The target is a DUF5619 domain-containing protein from Pseudomonadota.

Target sequence: MIVNGLGLDFESAQALAKAAAQRLAPGAMLLAWYDRPRGRESPEVPECTRKPGWLAYAESHGGDIRVDINHGEYVFMFNPG

Starting antibody Fv, numbered sequentially along each chain: VH: QVQLVQSGAELKKPGSSVKVSCKASGYTGTDLELNWVKQAPGQGLEWIGRIDFKNGETHYNQDFKDKATLTVDKSTNTAYMELSSLRSEDTAVYYCARAVVIFYFDWGQGTLVTVSS VL: DIQMTQSPSTLSASVGDRVTITCKASENIDDDLSWYQQKPGKAPKLLIYGASTLLTGVPSRFSGSGSGTDFTLTISSLQPDDFATYYCGQDLDDEATFGQGTKVEVK

The two are predicted to dock like this:
Amino acid sequence: MIVNGLGLDFESAQALAKAAAQRLAPGAMLLAWYDRPRGRESPEVPECTRKPGWLAYAESHGGDIRVDINHGEYVFMFNPG
Amino acid sequence: QVQLVQSGAELKKPGSSVKVSCKASGYTGTDLELNWVKQAPGQGLEWIGRIDFKNGETHYNQDFKDKATLTVDKSTNTAYMELSSLRSEDTAVYYCARAVVIFYFDWGQGTLVTVSS
Amino acid sequence: DIQMTQSPSTLSASVGDRVTITCKASENIDDDLSWYQQKPGKAPKLLIYGASTLLTGVPSRFSGSGSGTDFTLTISSLQPDDFATYYCGQDLDDEATFGQGTKVEVK
């Protein structure tokens, strides 16, 4: 899911991403996120590959739902449950 | 930020039709969904329907299925709502609104349609 | 479709008052509720989504609560800018519905 043109902070972006993921898959669970404005991420896993640690973590844990807000300003990865 | 700019007010006679436009400026994504909402004078908000810019797919409130027709022009990022067989109860302000997920983040300024003999 | 019922329909209040508006859904909508503010001659404006999430820039005196069928919008200390009509809304199952509105007016 890709969404643009929103004036959100991280907390508002996370609430919106949760709402989106739950509509796609009831019981979806947040696995990973990226907060570009603050330079923060979860989980904080060392980059041992060509991709960020949080992304690699999500993909290895069934992170099949991606919510991308404002061209990667906020990214949330969910397991559909 | 997305801005929704609607066409100007319309004064129409019963039995005619009207076509209201809603241009989405500042939007650069591929997943734009516009909803149309009626507000009769002194009344609340009533959902008319929505259209997806990506594929032109529409969903209508059953009460408006024979009244409203929604279309899009992707080349101009403009949605249109046509109201047919106008009657006095169609007098209202009509809004377009962008839904993100299920929440209406952006609203046009409204278009007053007055149906008078 | 899901019906939304607001109360009260009209509320008279003074600056500084605590204002509470309720919205009841005819069936469970989890936390998928929005609150909108509308001033005369203006379009509605989103204040709160997901029942309790304030849109960036909305004053912190606004708060939302509830889940399931019963929801509340609260203004902790009413300001002159807050005299307006408030609507709750939901958009599940391909049909959006709104409450009938609550007009907050000067006492």
């Amino acid at each position: 899911m890709i969404v643009n043109g929103l004036g959100l902070d991280f907390e508002s972006a996370q609430a919106l991403a949760k709402a989106a993921a739950q509509r796609l898959a009831p019981g979806a669970m947040l696995l990973a996120w990226y907060d570009r404005p603050r330079g923060r991420e979860s989980p904080e896993v060392p980059e041992c590959t060509r991709k960020p640690g949080w992304l690699a973590y999500a993909e290895s844990h069934g992170g099949d739902i991606r919510v991308d807000i404002n061209h990667g300003e906020y990214v949330f990865m969910f397991n559909p449950g | 930020q997305v801005q929704l700019v609607q066409s100007g007010a319309e004064l129409k006679k019963p039995g005619s039709s009207v076509k209201v436009s809603c241009k989405a400026s500042g939007y650069t994504g591929t997943d734009l969904e516009l909803n149309w909402v009626k507000q009769a004078p002194g009344q609340g908000l009533e959902w008319i329907g929505r259209i997806d810019f990506k594929n032109g797919e529409t969903h209508y409130n059953q009460d408006f299925k024979d009244k409203a027709t929604l279309t899009v022009d992707k080349s101009t990022n403009t949605a249109y709502m046509e109201l047919s067989s106008l009657r006095s109860e169609d007098t209202a302000v009509y809004y377009c609104a962008r839904a993100v997920v299920i929440f209406y983040f952006d609203w046009g300024q409204g278009t007053l349609v007055t149906v008078s003999s | 479709d899901i019906q939304m019922t607001q109360s009260p329909s009209t509320l008279s209040a003074s600056v500084g008052d605590r204002v509470t508006i309720t919205c009841k859904a005819s069936e469970n909508i989890d936390d998928d509720l929005s609150w909108y503010q509308q001033k005369p001659g203006k379009a509605p404006k989103l204040l709160i989504y997901g029942a309790s999430t304030l849109l960036t820039g909305v004053p912190s005196r606004f708060s939302g609560s509830g889940s399931g069928t019963d929801f509340t919008l609260t203004i902790s200390s009413l300001q002159p800018d807050d005299f307006a009509t408030y609507y709750c809304g939901q958009d599940l199952d391909d049909e959006a519905t709104f409450g009938q509105g609550t007009k907050v007016e000067v006492k």

All structures and binding effects here are computed, not measured, and may be mistaken.

## Variant 1: light-chain 49

With light-chain p.Tyr49Thr, predicted binding is down against the starting template. This framework tyrosine lies against Ser12, Ala15 and Leu16 of the target's helix and hydrogen-bonds to the Ser12 backbone. The variant cannot be placed reliably on the target, perhaps because threonine is too short to cover that patch.

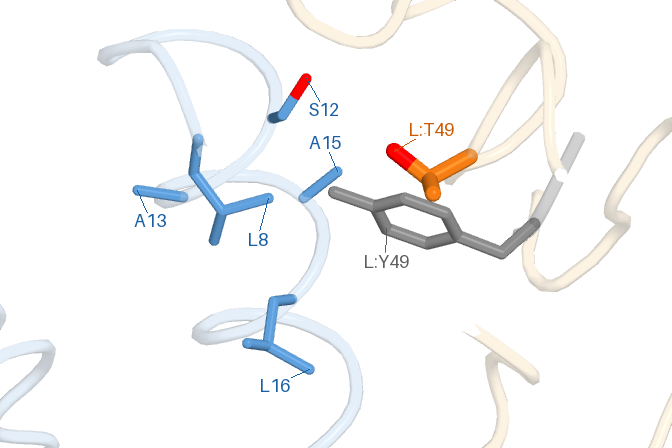
Light-chain p.Tyr49Thr near target Ser12, Ala15 and Leu16, with the old side chain gray, the new one orange and target residues blue. These views use one predicted model apiece and draw its polar contacts as dashes; the text goes by what most predictions agree on, which may be fewer bonds.

## Variant 2: heavy-chain 98

Under heavy-chain p.Arg98Lys, modelled binding is worse. Arg98, in CDR-H3, hydrogen-bonds to the backbone of target loop residues Asn4 and Gly5. With lysine, the binding position is uncertain. The charge is unchanged, so arginine's reach and broad hydrogen-bonding group are probably what matter.

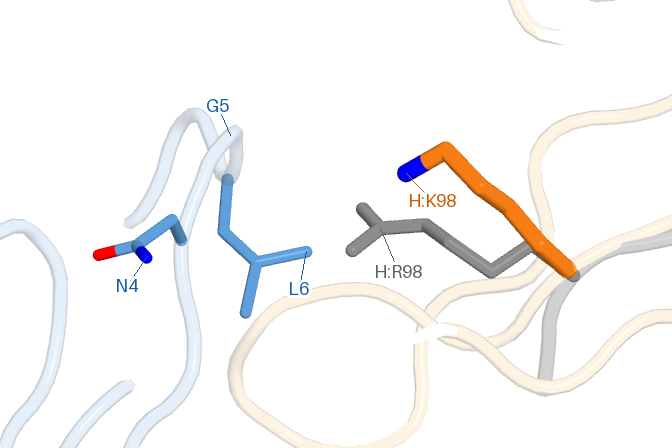
Heavy-chain p.Arg98Lys, overlaid on the template's pose, beside target Asn4, Gly5 and Leu6.

## Variant 3: light-chain 49

Once light-chain p.Tyr49Met is made, the predicted interaction is greatly strengthened. Methionine covers target Ser12, Ala15 and Leu16 as tyrosine did, without the hydrogen bond. Elsewhere, heavy-chain Val101 reaches target Met1, heavy-chain Phe105 reaches target Leu8, and light-chain Asp31 forms a salt bridge with target Lys18. Light-chain Leu54 and Thr56 lose hydrogen bonds to target Ser12 and Gly7, respectively.

A long, flexible, nonpolar side chain may let the surfaces settle together better than either a rigid ring or a short threonine. This variant becomes the template.

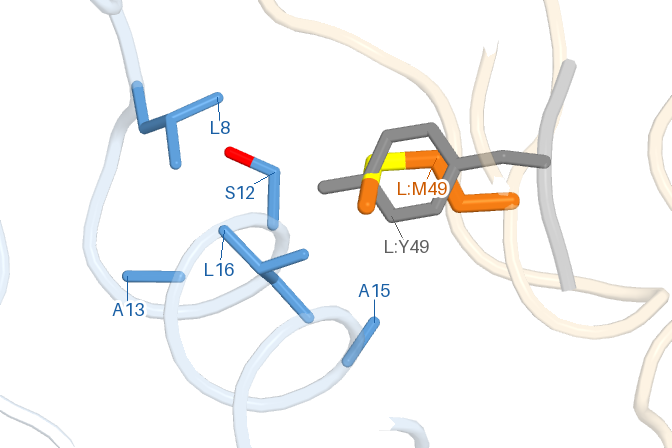
Light-chain p.Tyr49Met beside target Ser12, Ala15 and Leu16.

## Variant 4: heavy-chain 31

The predicted effect of heavy-chain p.Asp31Met on binding is negative. The CDR-H1 aspartate only grazes Ile2 and Val3 on the target's strand, and methionine finds no lasting contact. So small a change in contacts does not explain the decline.

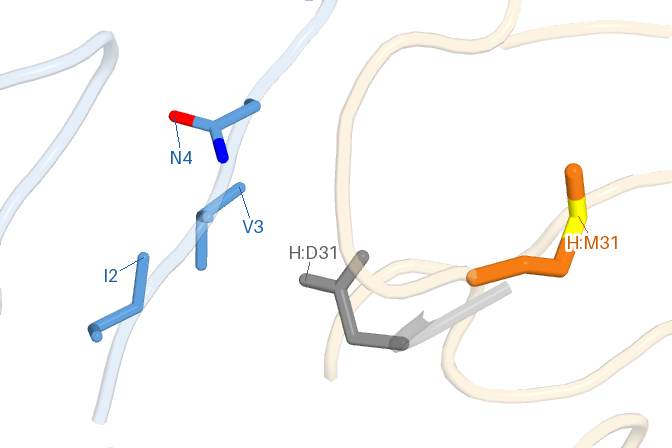
Heavy-chain p.Asp31Met near target Ile2, Val3 and Asn4.

## Variant 5: light-chain 92

Light-chain p.Leu92Ile leaves predicted binding about flat. At this CDR-L3 position, both isomers merely brush target Arg23, so the branching probably has little to act on. The template stays.

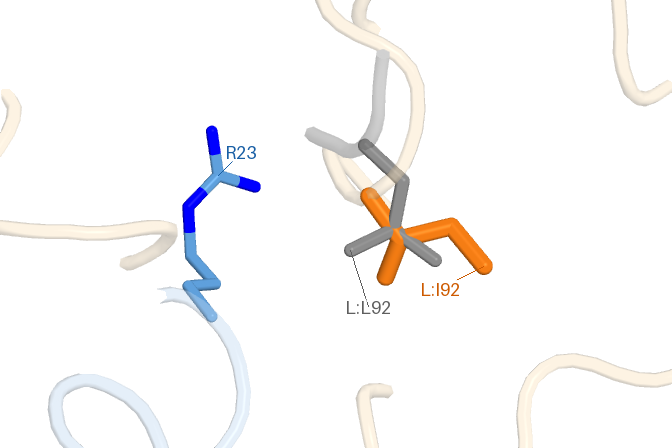
Light-chain p.Leu92Ile near target Arg23.

## Variant 6: light-chain 53 and 92

Under light-chain p.Thr53Ser and p.Leu92Asp together, computed binding is worse. Thr53, in CDR-L2, rests on target Glu11, Ser12 and Ala15, whereas serine, lacking the methyl group, only skims Glu11 and Ala15. Asp92 remains as marginal to target Arg23 as leucine was.

Light-chain Asp32 and Asp93 gain salt bridges to that arginine, and light-chain Leu54 recovers its backbone hydrogen bond to target Ser12. Lost helix packing may outweigh these gains, but neither mutation is tested alone.

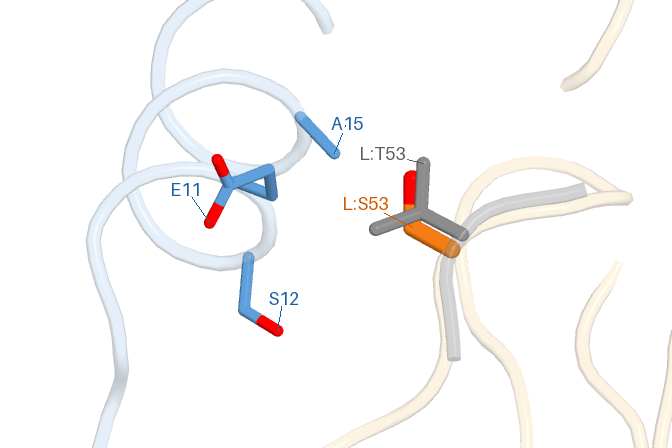
Light-chain p.Thr53Ser beside target Glu11, Ser12 and Ala15.

## Variant 7: heavy-chain 101 and 103

Once heavy-chain p.Val101Ile and p.Phe103Tyr are made in CDR-H3, the modelled interaction is undermined. Isoleucine keeps valine's contacts with target Met1, Leu16, Ala19 and Ala20 and adds Arg23. Tyrosine keeps phenylalanine's contact with target Leu16 but loses Ala19. Extra bulk or the new hydroxyl may fit this nonpolar helix face poorly, though the effects cannot be separated.

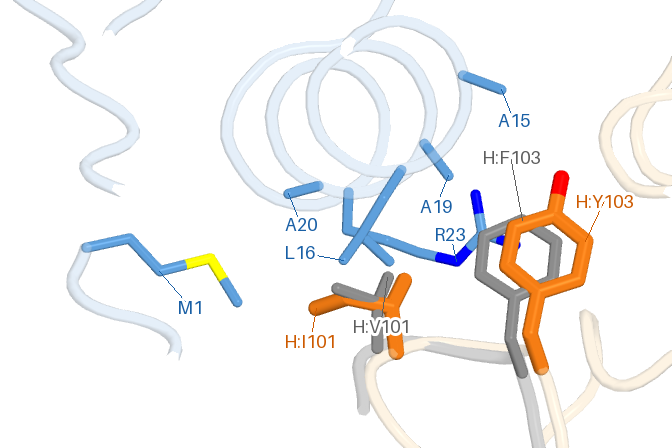
Heavy-chain p.Val101Ile and p.Phe103Tyr with target Met1, Leu16, Ala19, Ala20 and Arg23.

## Variant 8: heavy-chain 100 and 102

The predicted effect of heavy-chain p.Val100Met with p.Ile102Arg is strongly negative. In the template's CDR-H3, Val100 sits among target Val3, Leu6 and Leu16, while Ile102 lies on target Ala19 and Arg23. The variant has no dependable placement. Methionine could crowd the valine's site, and arginine could repel target Arg23; either or both may be responsible.

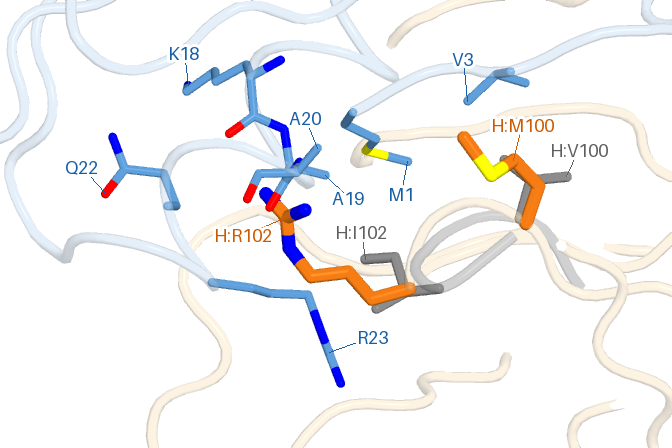
Heavy-chain p.Val100Met and p.Ile102Arg, overlaid on the template's pose, near target Met1, Val3, Ala19 and Arg23.

## Variant 9: heavy-chain 31

With heavy-chain p.Asp31Arg, predicted binding is down. Arginine replaces aspartate's faint contact with target Ile2 and Val3 with nothing persistent. Heavy-chain Arg98 also loses its hydrogen bonds to target Asn4 and Gly5, and light-chain Thr53 slips off target Ser12. Since methionine also fares worse here, the aspartate's small size or negative charge may support the interface indirectly.

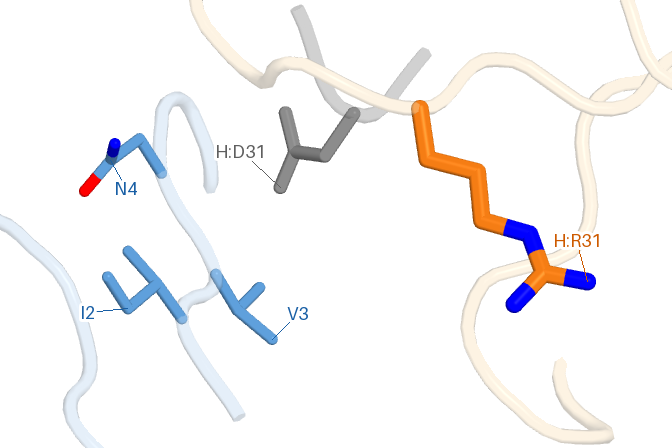
Heavy-chain p.Asp31Arg near target Ile2, Val3 and Asn4.

## Variant 10: heavy-chain 102 and light-chain 53

Under heavy-chain p.Ile102Phe and light-chain p.Thr53Lys, binding is expected to be worse. Phenylalanine meets target Ala19 and Arg23, as isoleucine does. Lysine retains target Ala15 but gives up threonine's Glu11 and Ser12, forming no salt bridge with the glutamate.

Light-chain Thr56 regains its hydrogen bond to target Gly7, but packing is lost between heavy-chain Val101 and target Met1, heavy-chain Phe103 and target Ala19, and light-chain Met49 and target Ser12. One or both larger side chains may be holding the surfaces apart.

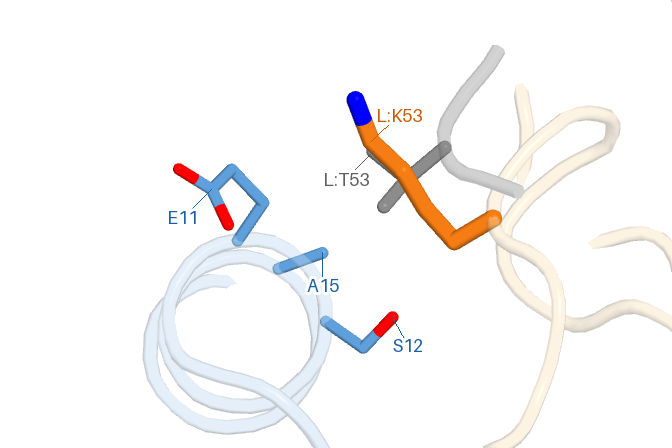
Light-chain p.Thr53Lys beside target Glu11, Ser12 and Ala15.

## Variant 11: light-chain 56

Once light-chain p.Thr56Lys is made, the predicted interaction is strengthened. The CDR-L2 threonine hydrogen-bonds to the backbone of target Asp9, whereas lysine lies along Gly7, Leu8 and Asp9. This broader packing probably outweighs both that bond and the one heavy-chain Arg98 loses to target Gly5. The positive charge may also suit target Asp9, though no salt bridge appears. This variant becomes the template.

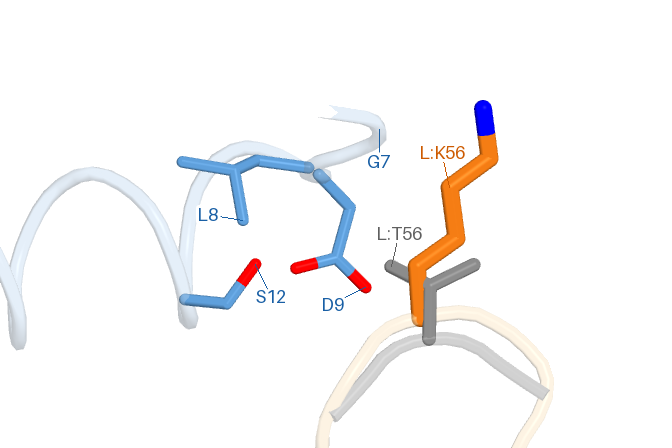
Light-chain p.Thr56Lys beside target Gly7, Leu8, Asp9 and Ser12.

## Variant 12: heavy-chain 98

The modelled effect of heavy-chain p.Arg98Ser on binding is negative. Arginine's hydrogen bond to the target Asn4 backbone disappears, and serine makes no stable contact. New hydrogen bonds from heavy-chain Thr30 to target Asn4 and from the light-chain Asp91 backbone to target Arg23 apparently do not compensate. Like the lysine result, this suggests a need for arginine's long reach and guanidinium group.

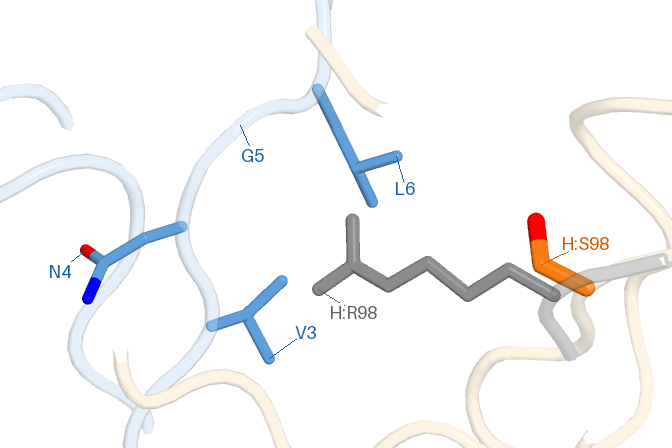
Heavy-chain p.Arg98Ser near target Val3, Asn4, Gly5 and Leu6.

## Variant 13: light-chain 54

With light-chain p.Leu54Gln, predicted binding is essentially flat. Both CDR-L2 residues scarcely meet target Ser12, suggesting that side-chain polarity matters little here. Heavy-chain Arg98 recovers its hydrogen bond to target Gly5, but the template is unchanged.

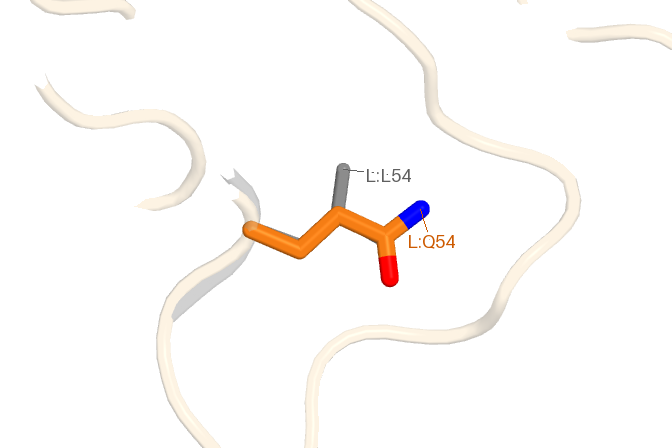
Light-chain p.Leu54Gln, with no target residue near enough to draw.

## Variant 14: light-chain 55 and 94

Under light-chain p.Leu55Phe and p.Asp94Met, computed binding is better. Leu55, in CDR-L2, only grazes target Leu8 and Ser12, while phenylalanine packs against both. In CDR-L3, Asp94 brushes target Arg23, and methionine has no consistent contact.

Heavy-chain Val2 gains a backbone-to-backbone hydrogen bond with target Gly5, heavy-chain Tyr27 settles on target Asn4, and the light-chain Lys56 backbone bonds to target Ser12. Light-chain Thr53 loses its packing on that serine. The ring may fill space where the target's loop meets its helix, but its contribution is not isolated. Both mutations enter the template.

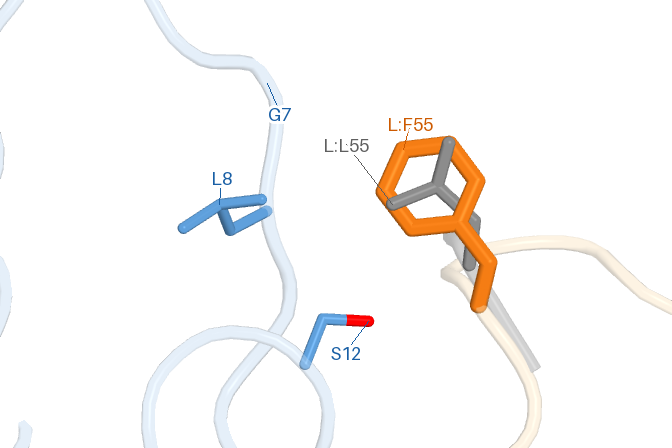
Light-chain p.Leu55Phe beside target Gly7, Leu8 and Ser12.

## Variant 15: heavy-chain 100

Once heavy-chain p.Val100Leu is made, the predicted interaction is severely undermined. Valine contacts target Val3, Leu6 and Leu16, but leucine retains only Leu6. Heavy-chain Tyr27 also leaves target Asn4, and heavy-chain Val101 leaves target Met1 and Arg23. The site probably fits a compact, beta-branched residue too closely to accept a longer one, consistent with the earlier variant containing methionine here.

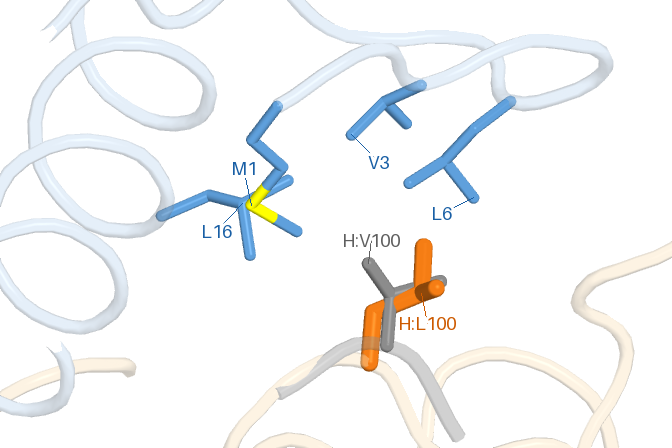
Heavy-chain p.Val100Leu among target Met1, Val3, Leu6 and Leu16.

## The resulting design

The best design is variant 14, carrying light-chain p.Tyr49Met, p.Leu55Phe, p.Thr56Lys and p.Asp94Met with an unchanged heavy chain. Its interface is modelled with confidence, and its predicted binding is far better than the starting design's.

Final sequence: VH: QVQLVQSGAELKKPGSSVKVSCKASGYTGTDLELNWVKQAPGQGLEWIGRIDFKNGETHYNQDFKDKATLTVDKSTNTAYMELSSLRSEDTAVYYCARAVVIFYFDWGQGTLVTVSS VL: DIQMTQSPSTLSASVGDRVTITCKASENIDDDLSWYQQKPGKAPKLLIMGASTLFKGVPSRFSGSGSGTDFTLTISSLQPDDFATYYCGQDLDMEATFGQGTKVEVK

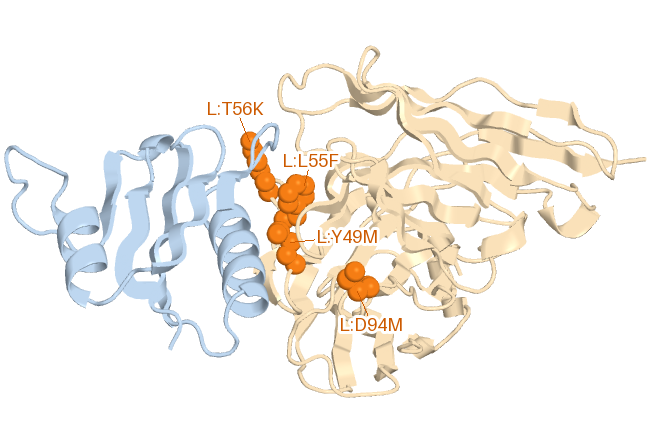
The final complex, with the target pale blue, the binder pale orange and side chains that differ from the start as orange spheres.

## What the target wants

The predictions favor close nonpolar packing around target Leu16 and the neighboring Val3, Leu6, Leu8 and Ala19. The heavy chain supplies it through compact Val100 and Val101, alongside Ile102, Phe103 and Phe105. Heavy-chain position 98 favors arginine, which bonds to the backbone of target Asn4 and Gly5, with heavy-chain Val2 and Tyr27 also holding that loop.

On the light chain, the predictions favor flexible methionine at 49 against the helix and long lysine at 56 along the loop. Less directly, they support threonine at 53 and an aromatic ring at 55. Light-chain Asp31 pairs with target Lys18, while light-chain 54 and 92 tolerate the single substitutions tried.

They argue against lengthening heavy-chain Val100, replacing heavy-chain Arg98, putting long side chains at heavy-chain 31, or shrinking light-chain 49 to threonine. Variants with added bulk at heavy-chain 101 to 103 also fare worse, though only paired mutations test this. Extra salt bridges to target Arg23 bring no net predicted gain where helix packing is lost with them.